The target is alpha-ribazole phosphatase.

Target sequence: MTTIYLVRHGETFDNVRHIMQGQTHGQLNENGIKQAQELGKKLVDIHFDAYISSDLQRSFDTCKWIVGERKASQIVCTQLLRERDWGSFTGRYIPELANLNNPSEWPDDIETLDELKQRANHFLDWIKSEYPDKVILAVGHGIINKAIQSVFYDKPMNEIAVMKNADIRILQLI

Starting minibinder: MKKYDYDRDEFEKFVAKTGDDDLQQYADIFYDSDADEILKEEVSKFESPEEFYEWFKEEREKKK

Backbone model:
């Protein structure tokens, strides 16, 4: 049985500025760093066999602050944990997007829910193959983590809440 | 006029109940960006999440 401690990255400057980040690297703000350090304290007694993060900086830095800077070189990065590709919405000011209330009219360069679920399934298959019977820390993002939970629980994505910054969910893969 | 007293957990449950992927993806813009206060402003223009959703569906139909 493989166990995943699934984490959403800490708060970023763009979270506070209400800028759509998508697959940009992003930067943790002071609160985001504190969030990761506090989560690391809560997890101090857990032995992780591996540390996995998306290759986006906001995710990698969250993982680094959870496990400690001395272990940063042990973090394995993957593009499978990247946030939903928001396409042309990336970098946009969120209040401006509030006026675009019909997703059927959104740009066609946004990763679809089906594509997102396929990526989530590939991540879970990769973890089962590479880390059988291991305990894994995995740091991702709001919507990709929602898709991972949807695939894992076999539930529609709209039944899965978006994780808050530095939230954790424990998934036990059989 | 009585405005909806928005709560994120309550509204997320409402979105799940609709089963509407368009509404979910719209709400996720705000949740993934920690911009709940912006979504609150939009939804609180209405007396209930049901009234907001009826408006959302009408707007979607106008743009088809």
């Amino acid at each position: 049985m493989t166990t995943i401690y699934l984490v959403r990255h800490g708060e970023t400057f763009d979270n506070v500025r209400h800028i759509m980040q998508g697959q940009t690297h992003g930067q943790l703000n002071e609160n985001g760093i504190k969030q990761a350090q506090e989560l690391g304290k809560k997890l101090v007694d857990i032995h992780f066999d591996a540390y996995i993060s998306s290759d986006l900086q906001r995710s990698f830095d969250t993982c680094k602050w959870i496990v400690g800077e001395r272990k940063a070189s042990q973090i394995v990065c993957t593009q499978l944990l990247r946030e939903r590709d928001w396409g042309s919405f990336t970098g946009r000011y969120i209040p401006e997007l509030a006026n675009l209330n019909n997703p059927s009219e959104w740009p066609d360069d946004i990763e679809t829910l089906d594509e997102l679920k396929q990526r989530a399934n590939h991540f879970l298959d990769w973890i089962k193959s590479e880390y059988p019977d291991k305990v894994i820390l995995a740091v991702g993002h709001g919507i990709i983590n929602k898709a991972i939970q949807s695939v894992f629980y076999d539930k529609p994505m709209n039944e899965i809440a978006v994780m808050k910054n530095a939230d954790i969910r424990i998934l036990q893969l059989i | 006029m009585k405005k909806y007293d928005y709560d994120r957990d309550e509204f997320e449950k409402f979105v799940a109940k609709t089963g509407d992927d368009d509404l979910q993806q719209y709400a996720d813009i705000f949740y993934d960006s920690d911009a709940d206060e912006i979504l609150k402003e939009e939804v609180s223009k209405f007396e209930s999440p049901e009234e907001f959703y009826e408006w959302f569906k009408e707007e979607r139909e106008k743009k088809k």

All structures and binding outcomes here are computed predictions, not measurements.

## Mutant 1: Asp20→Asn, Phe56→Glu

The binder's loop residue Asp20 grazes target Asn158, and Phe56, in helix 4, rests on target Asn101. The mutant is predicted to bind far worse than the starting design, which remains the baseline. Both new residues keep those contacts, but binder Ala16 loses target Glu159 and binder Tyr26 loses target Ala98. Replacing an aromatic ring with a charge may disturb the binder's own packing.

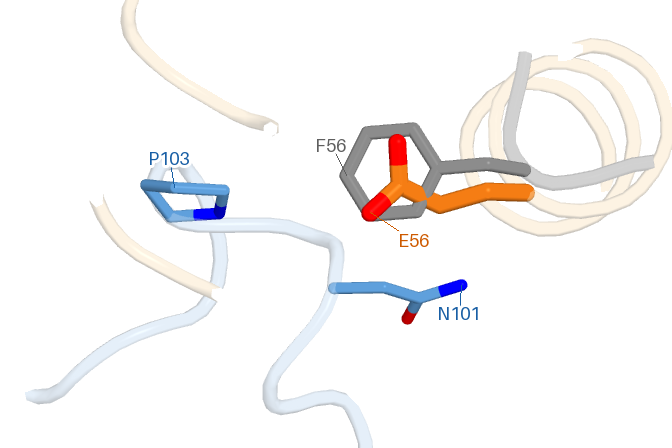
Phe56→Glu beside target Asn101 and Pro103, with the old side chain gray, the new one orange and target residues blue. Each close-up shows one of several predicted models, with close polar atoms joined by dashes; the text counts only contacts that most of the models share.

## Mutant 2: Gln24→Asp, Tyr31→Leu

In helix 2, Gln24 hydrogen-bonds to target Lys146 and the Asn158 backbone, while Tyr31 lies against target Val162. Predicted binding is better, and this becomes the baseline. Asp24 forms a salt bridge with Lys146, Leu31 still covers Val162, and binder Asp21 gains a hydrogen bond to Asn158. A short acid plausibly suits the lysine, though either mutation could be responsible.

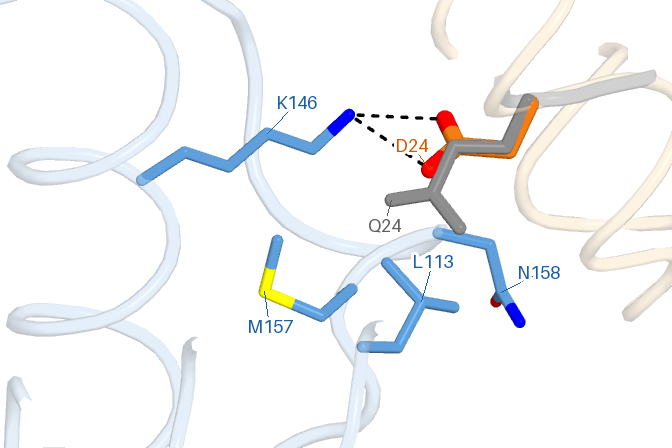
Gln24→Asp with target Leu113, Lys146, Met157 and Asn158.

## Mutant 3: Phe30→Val, Ser33→Asn

Phe30 in helix 2 touches target Ile94 and Ala98; Ser33, in the following loop, also meets Ile94. This pair is predicted to bind worse. Asn33 keeps Ile94 and adds a backbone hydrogen bond to target His18, but Val30 makes no lasting contact. Valine is probably too short to reach this nonpolar patch.

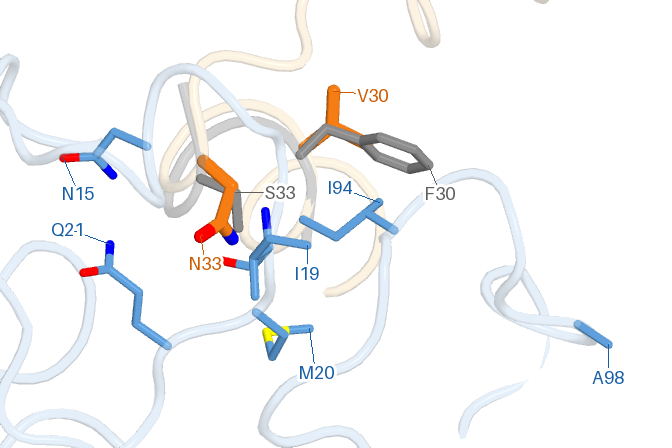
Ser33→Asn and Phe30→Val near target Asn15, Met20, Ile94 and Ala98.

## Mutant 4: Asp24→Trp, Asp34→Ile

Asp24 pairs with target Lys146, and loop residue Asp34 with target Arg8. The prediction is for far worse binding. Trp24 spreads over target Leu113, Lys146, Met157 and Asn158, and Ile34 meets target Glu11 and Asn15. Both salt bridges disappear, along with several helix 1 contacts, suggesting that nonpolar bulk fits these sites poorly.

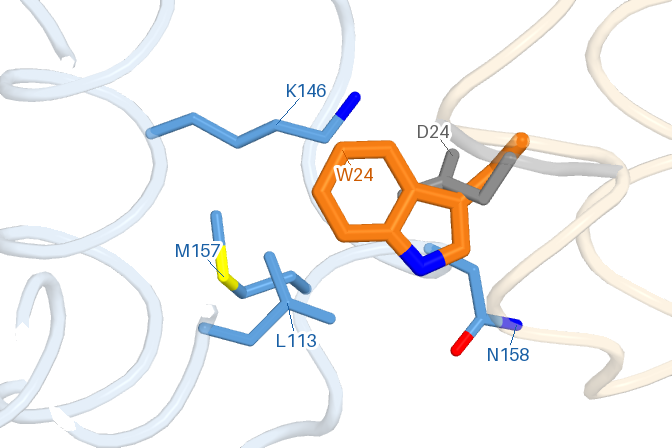
Asp24→Trp among target Leu113, Lys146, Met157 and Asn158.

## Mutant 5: Asp20→Lys, Glu42→Leu

Asp20 lies just within reach of target Asn158, and Glu42 in helix 3 touches target Ala98. The mutant is predicted to bind far worse. It cannot be placed reliably on the target, so contacts offer no explanation.

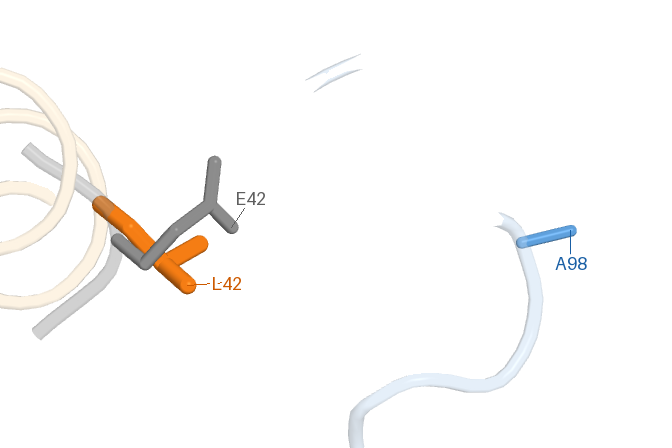
Glu42→Leu beside target Ala98.

## Mutant 6: Asp24→Glu, Tyr26→Val

Asp24 holds target Lys146. Tyr26, also in helix 2, lies along target Ala98, Leu100 and Asn101, hydrogen-bonding to the Ala98 backbone. Modelled binding is far worse. Glu24 retains the salt bridge, while Val26 reaches only target Leu100 and Pro103. The missing ring may matter, as may the longer acid, since nearby binder Asp21 loses its contacts.

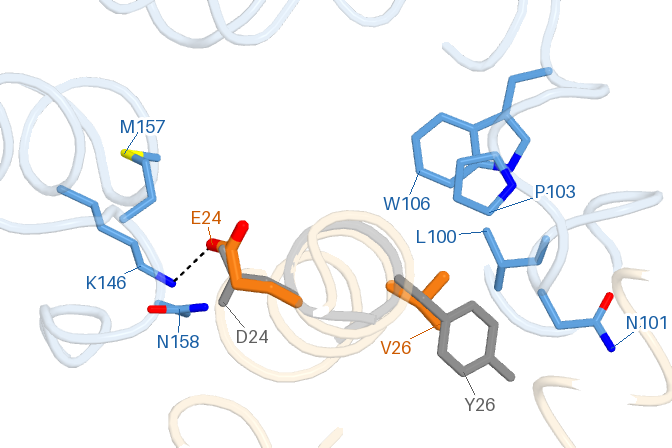
Tyr26→Val and Asp24→Glu with target Leu100, Pro103, Lys146 and Asn158.

## Mutant 7: Tyr26→Ile, Asp34→Ile

Tyr26 spans target Ala98, Leu100 and Asn101, and Asp34 engages target Arg8 and Asn15. Together, the mutations are predicted to make binding worse. Ile26 trades Ala98 for target Pro103, and Ile34 gives up the salt bridge. A branched aliphatic side chain again seems a poor substitute for tyrosine, although Ile34 may share the blame.

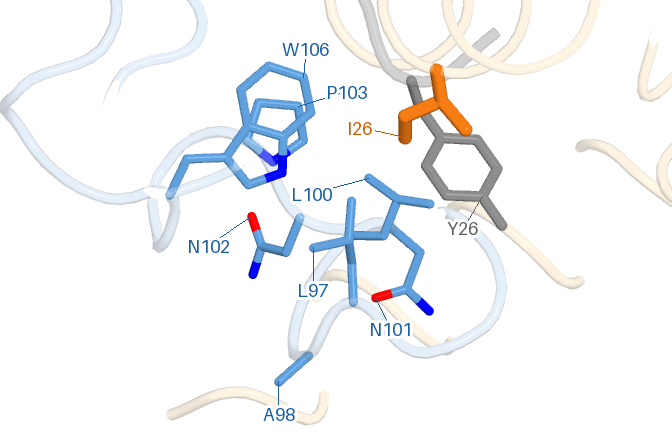
Tyr26→Ile near target Ala98, Leu100, Asn101 and Pro103.

## Mutant 8: Asp24→Glu, Ser33→Glu

Asp24 bridges to target Lys146, and Ser33 sits against target Ile94. This combination is predicted to bind far worse. Glu33 finds no stable partner, Glu24 hydrogen-bonds to target Asn158, and binder Glu12 takes over its salt bridge to Lys146. The binder appears to shift, perhaps because the longer acids do not fit the original arrangement.

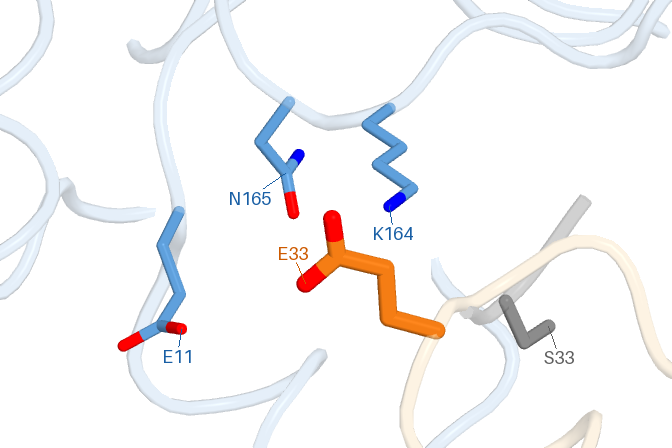
Ser33→Glu near target Glu11, Lys164 and Asn165, with the old binder laid onto the new pose.

## Mutant 9: Asp20→Glu, Arg60→Met

Asp20 brushes target Asn158, while Arg60 in helix 4 contacts target Asn102. Binding comes out far worse in the prediction. Both contacts survive, so they do not explain the drop. More distant contacts, with target Ile94, Val162 and Lys164, are lost, which suggests an indirect effect.

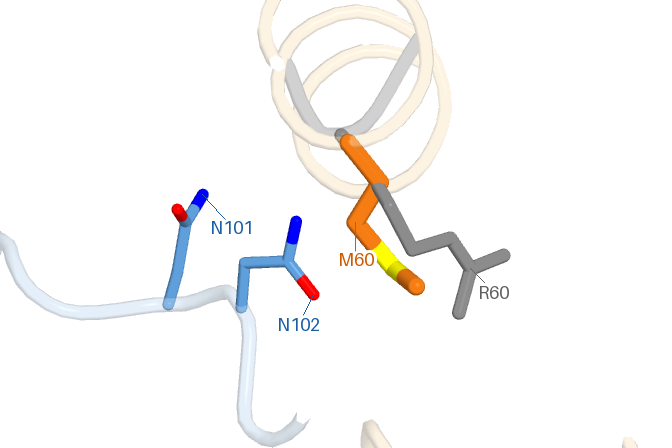
Arg60→Met beside target Asn101 and Asn102.

## Mutant 10: Asp34→Gly, Lys63→Ser

Asp34 forms its salt bridge with target Arg8, and Lys63, near the end of helix 4, touches target Glu105. The mutant is predicted to bind better, and both mutations join the baseline. The Gly34 backbone hydrogen-bonds to target His18, Ser63 bonds to target Asn102, and binder Asp32 pairs with target Arg8. Glycine may let the loop settle where isoleucine could not, though Ser63 could also account for the gain. Binder Tyr26 loses its bond to target Ala98, so that bond looks dispensable.

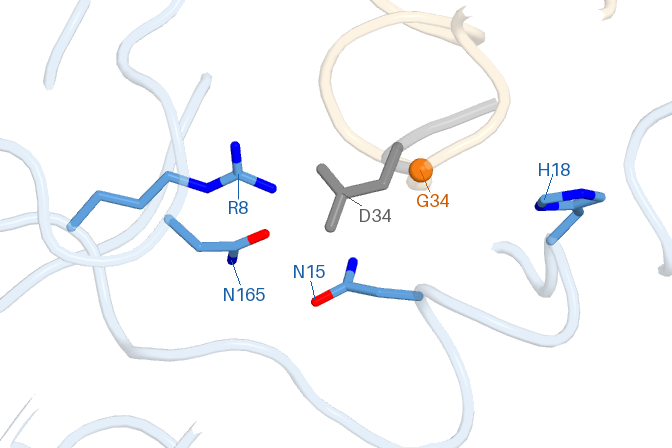
Asp34→Gly with target Arg8, Asn15, His18 and Asn165.

## Mutant 11: Asp28→Glu, Asp32→His

In helix 2, Asp28 pairs with target Lys146, while Asp32 pairs with target Arg8 but lies near the like charge of target Glu83. Against the new baseline, predicted binding is worse. Glu28 keeps its salt bridge, and His32 hydrogen-bonds to target Arg8, Glu83 and the Gly142 backbone. These bonds may not repay the lost charge pair, or Glu28 may be too long.

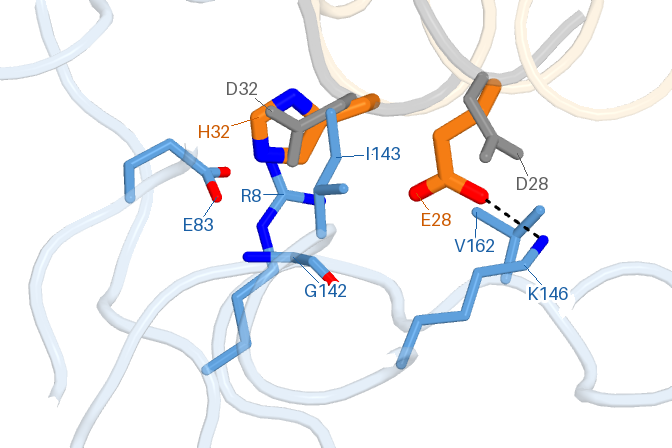
Asp32→His and Asp28→Glu with target Arg8, Glu83, Gly142 and Lys146.

## Mutant 12: Asp20→Gly, Ile29→Tyr

Asp20 skims target Asn158, whereas Ile29 in helix 2 nestles among target Met20, Trp86, Ile94, Leu100 and Trp106. The result is far worse predicted binding, with no dependable placement of the binder. Tyrosine may overfill this hydrophobic pocket, but every other mutant that replaces Asp20 also fares badly.

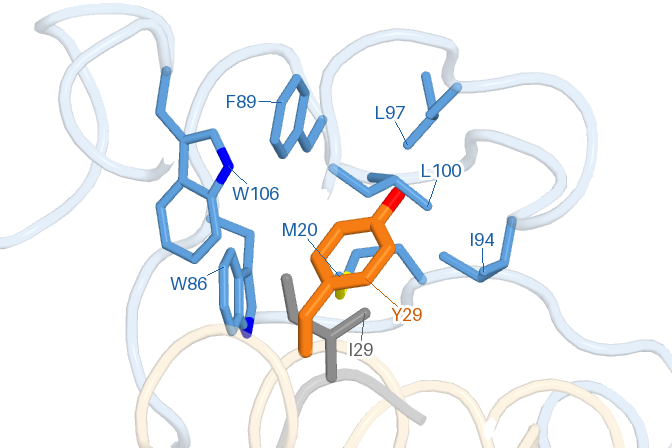
Ile29→Tyr among target Met20, Trp86, Ile94, Leu100 and Trp106.

## Mutant 13: Ala35→Leu, Arg60→Tyr

Loop residue Ala35 touches target His18, and Arg60 lies against target Asn101 and Asn102. This mutant is predicted to bind far worse. Its position on the target is too uncertain to read contacts from, so crowding by the new side chains is only a guess.

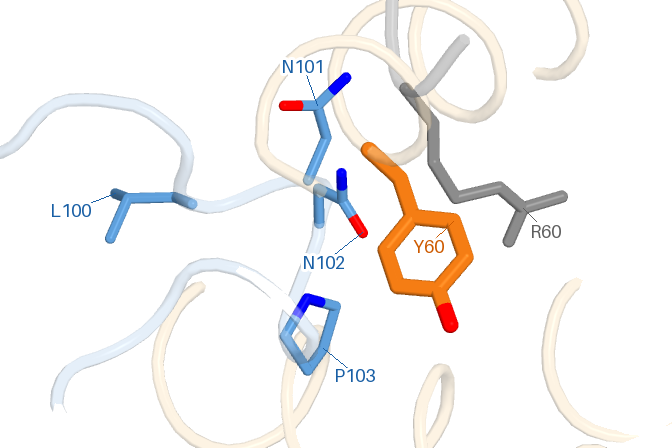
Arg60→Tyr near target Asn101 and Asn102, with the mutant laid onto the earlier design's pose.

## Mutant 14: Arg8→Glu, Asp28→Glu

The binder's own Arg8, in helix 1, hydrogen-bonds to the backbone of target Val162 and touches target Lys164. Asp28 contacts target Ile143, Lys146 and Val162. The model predicts worse binding. Glu8 gains a salt bridge to Lys164 but drops the backbone bond, and Glu28 keeps its bridge but leaves Val162. Charge pairing apparently does not make up for a looser fit.

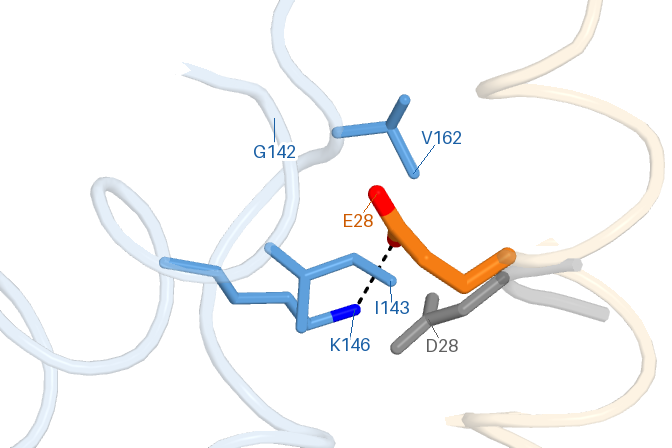
Asp28→Glu with target Gly142, Ile143, Lys146 and Val162.

## Mutant 15: Gly19→Asn, Asp24→Ser

Loop residue Gly19 scarcely reaches target Asn158, and Asp24 pairs with target Lys146. Predicted binding is essentially unchanged, so the baseline stays. Asn19 hydrogen-bonds to Asn158, and Ser24 to Lys146. A short polar side chain may suffice at position 24, unless Asn19 is offsetting a loss.

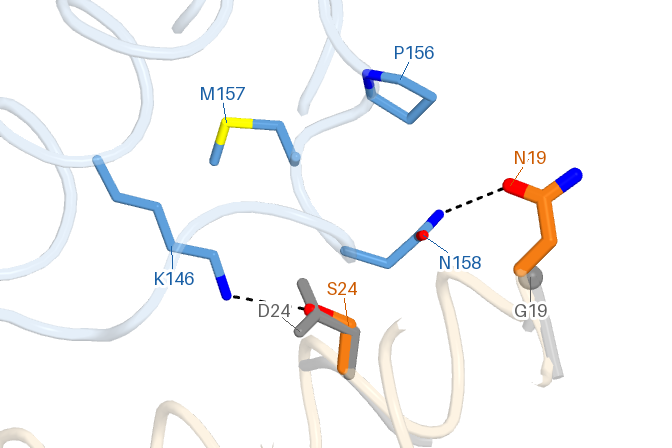
Asp24→Ser and Gly19→Asn near target Lys146, Pro156, Met157 and Asn158.

## Mutant 16: Asp21→His, Ala35→Val

Asp21 in helix 2 touches target Leu113 and hydrogen-bonds to target Asn158; Ala35 rests on target His18. The pair is predicted to bind worse. His21 merely touches Asn158, and although Val35 still meets His18, binder Gly34 loses its bond there. Larger residues may disrupt both hydrogen bonds.

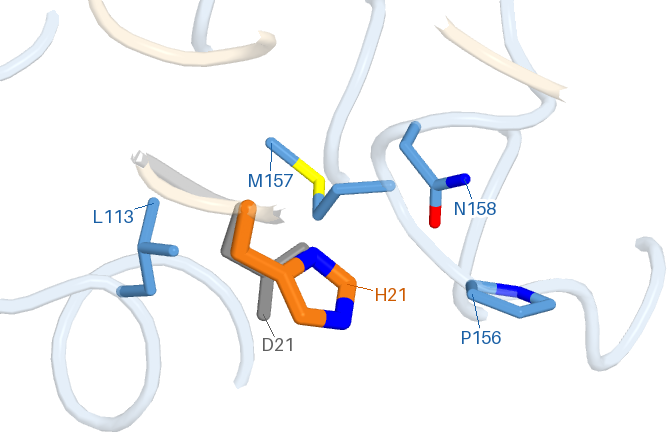
Asp21→His with target Leu113, Pro156, Met157 and Asn158.

## What this target wants from a binder

The best design is mutant 10, which carries Gln24→Asp, Tyr31→Leu, Asp34→Gly and Lys63→Ser and is predicted to bind far better than the start, with a confidently modelled interface.

Final sequence: MKKYDYDRDEFEKFVAKTGDDDLDQYADIFLDSGADEILKEEVSKFESPEEFYEWFKEEREKSK

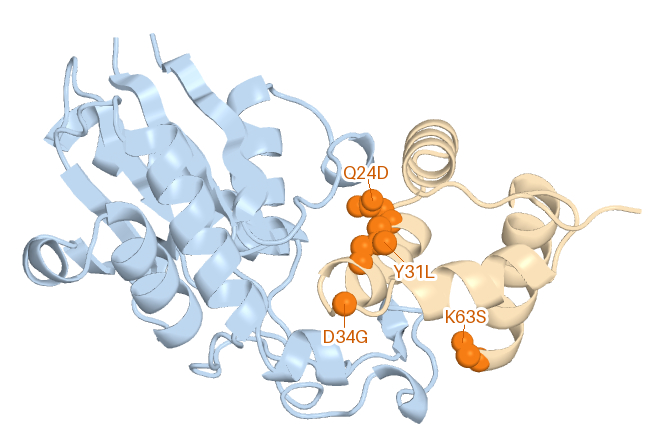
The final complex, with the target pale blue, the binder pale orange and side chains that differ from the start as orange spheres.

Because mutations come in pairs, preferences at single positions are inferences. Helix 2 carries most of the interface. The predictions favor Ile29 in the target's hydrophobic pocket, flanked by aromatic residues at binder positions 26 and 30, with leucine sufficient at 31. They also favor short acids: Asp24 and Asp28 at target Lys146, Asp32 at target Arg8, and Asp21 at target Asn158. Serine may also serve at 24.

Around this core, the predictions favor small residues at binder positions 33 to 35, beside target His18. They keep binder Arg8 against target Val162, and binder Phe56, Arg60 and Ser63 along target Asn101 and Asn102. They disfavor longer side chains at 24 and 28, bulk in the loop after helix 2, and replacing Asp20, even though it hardly contacts the target.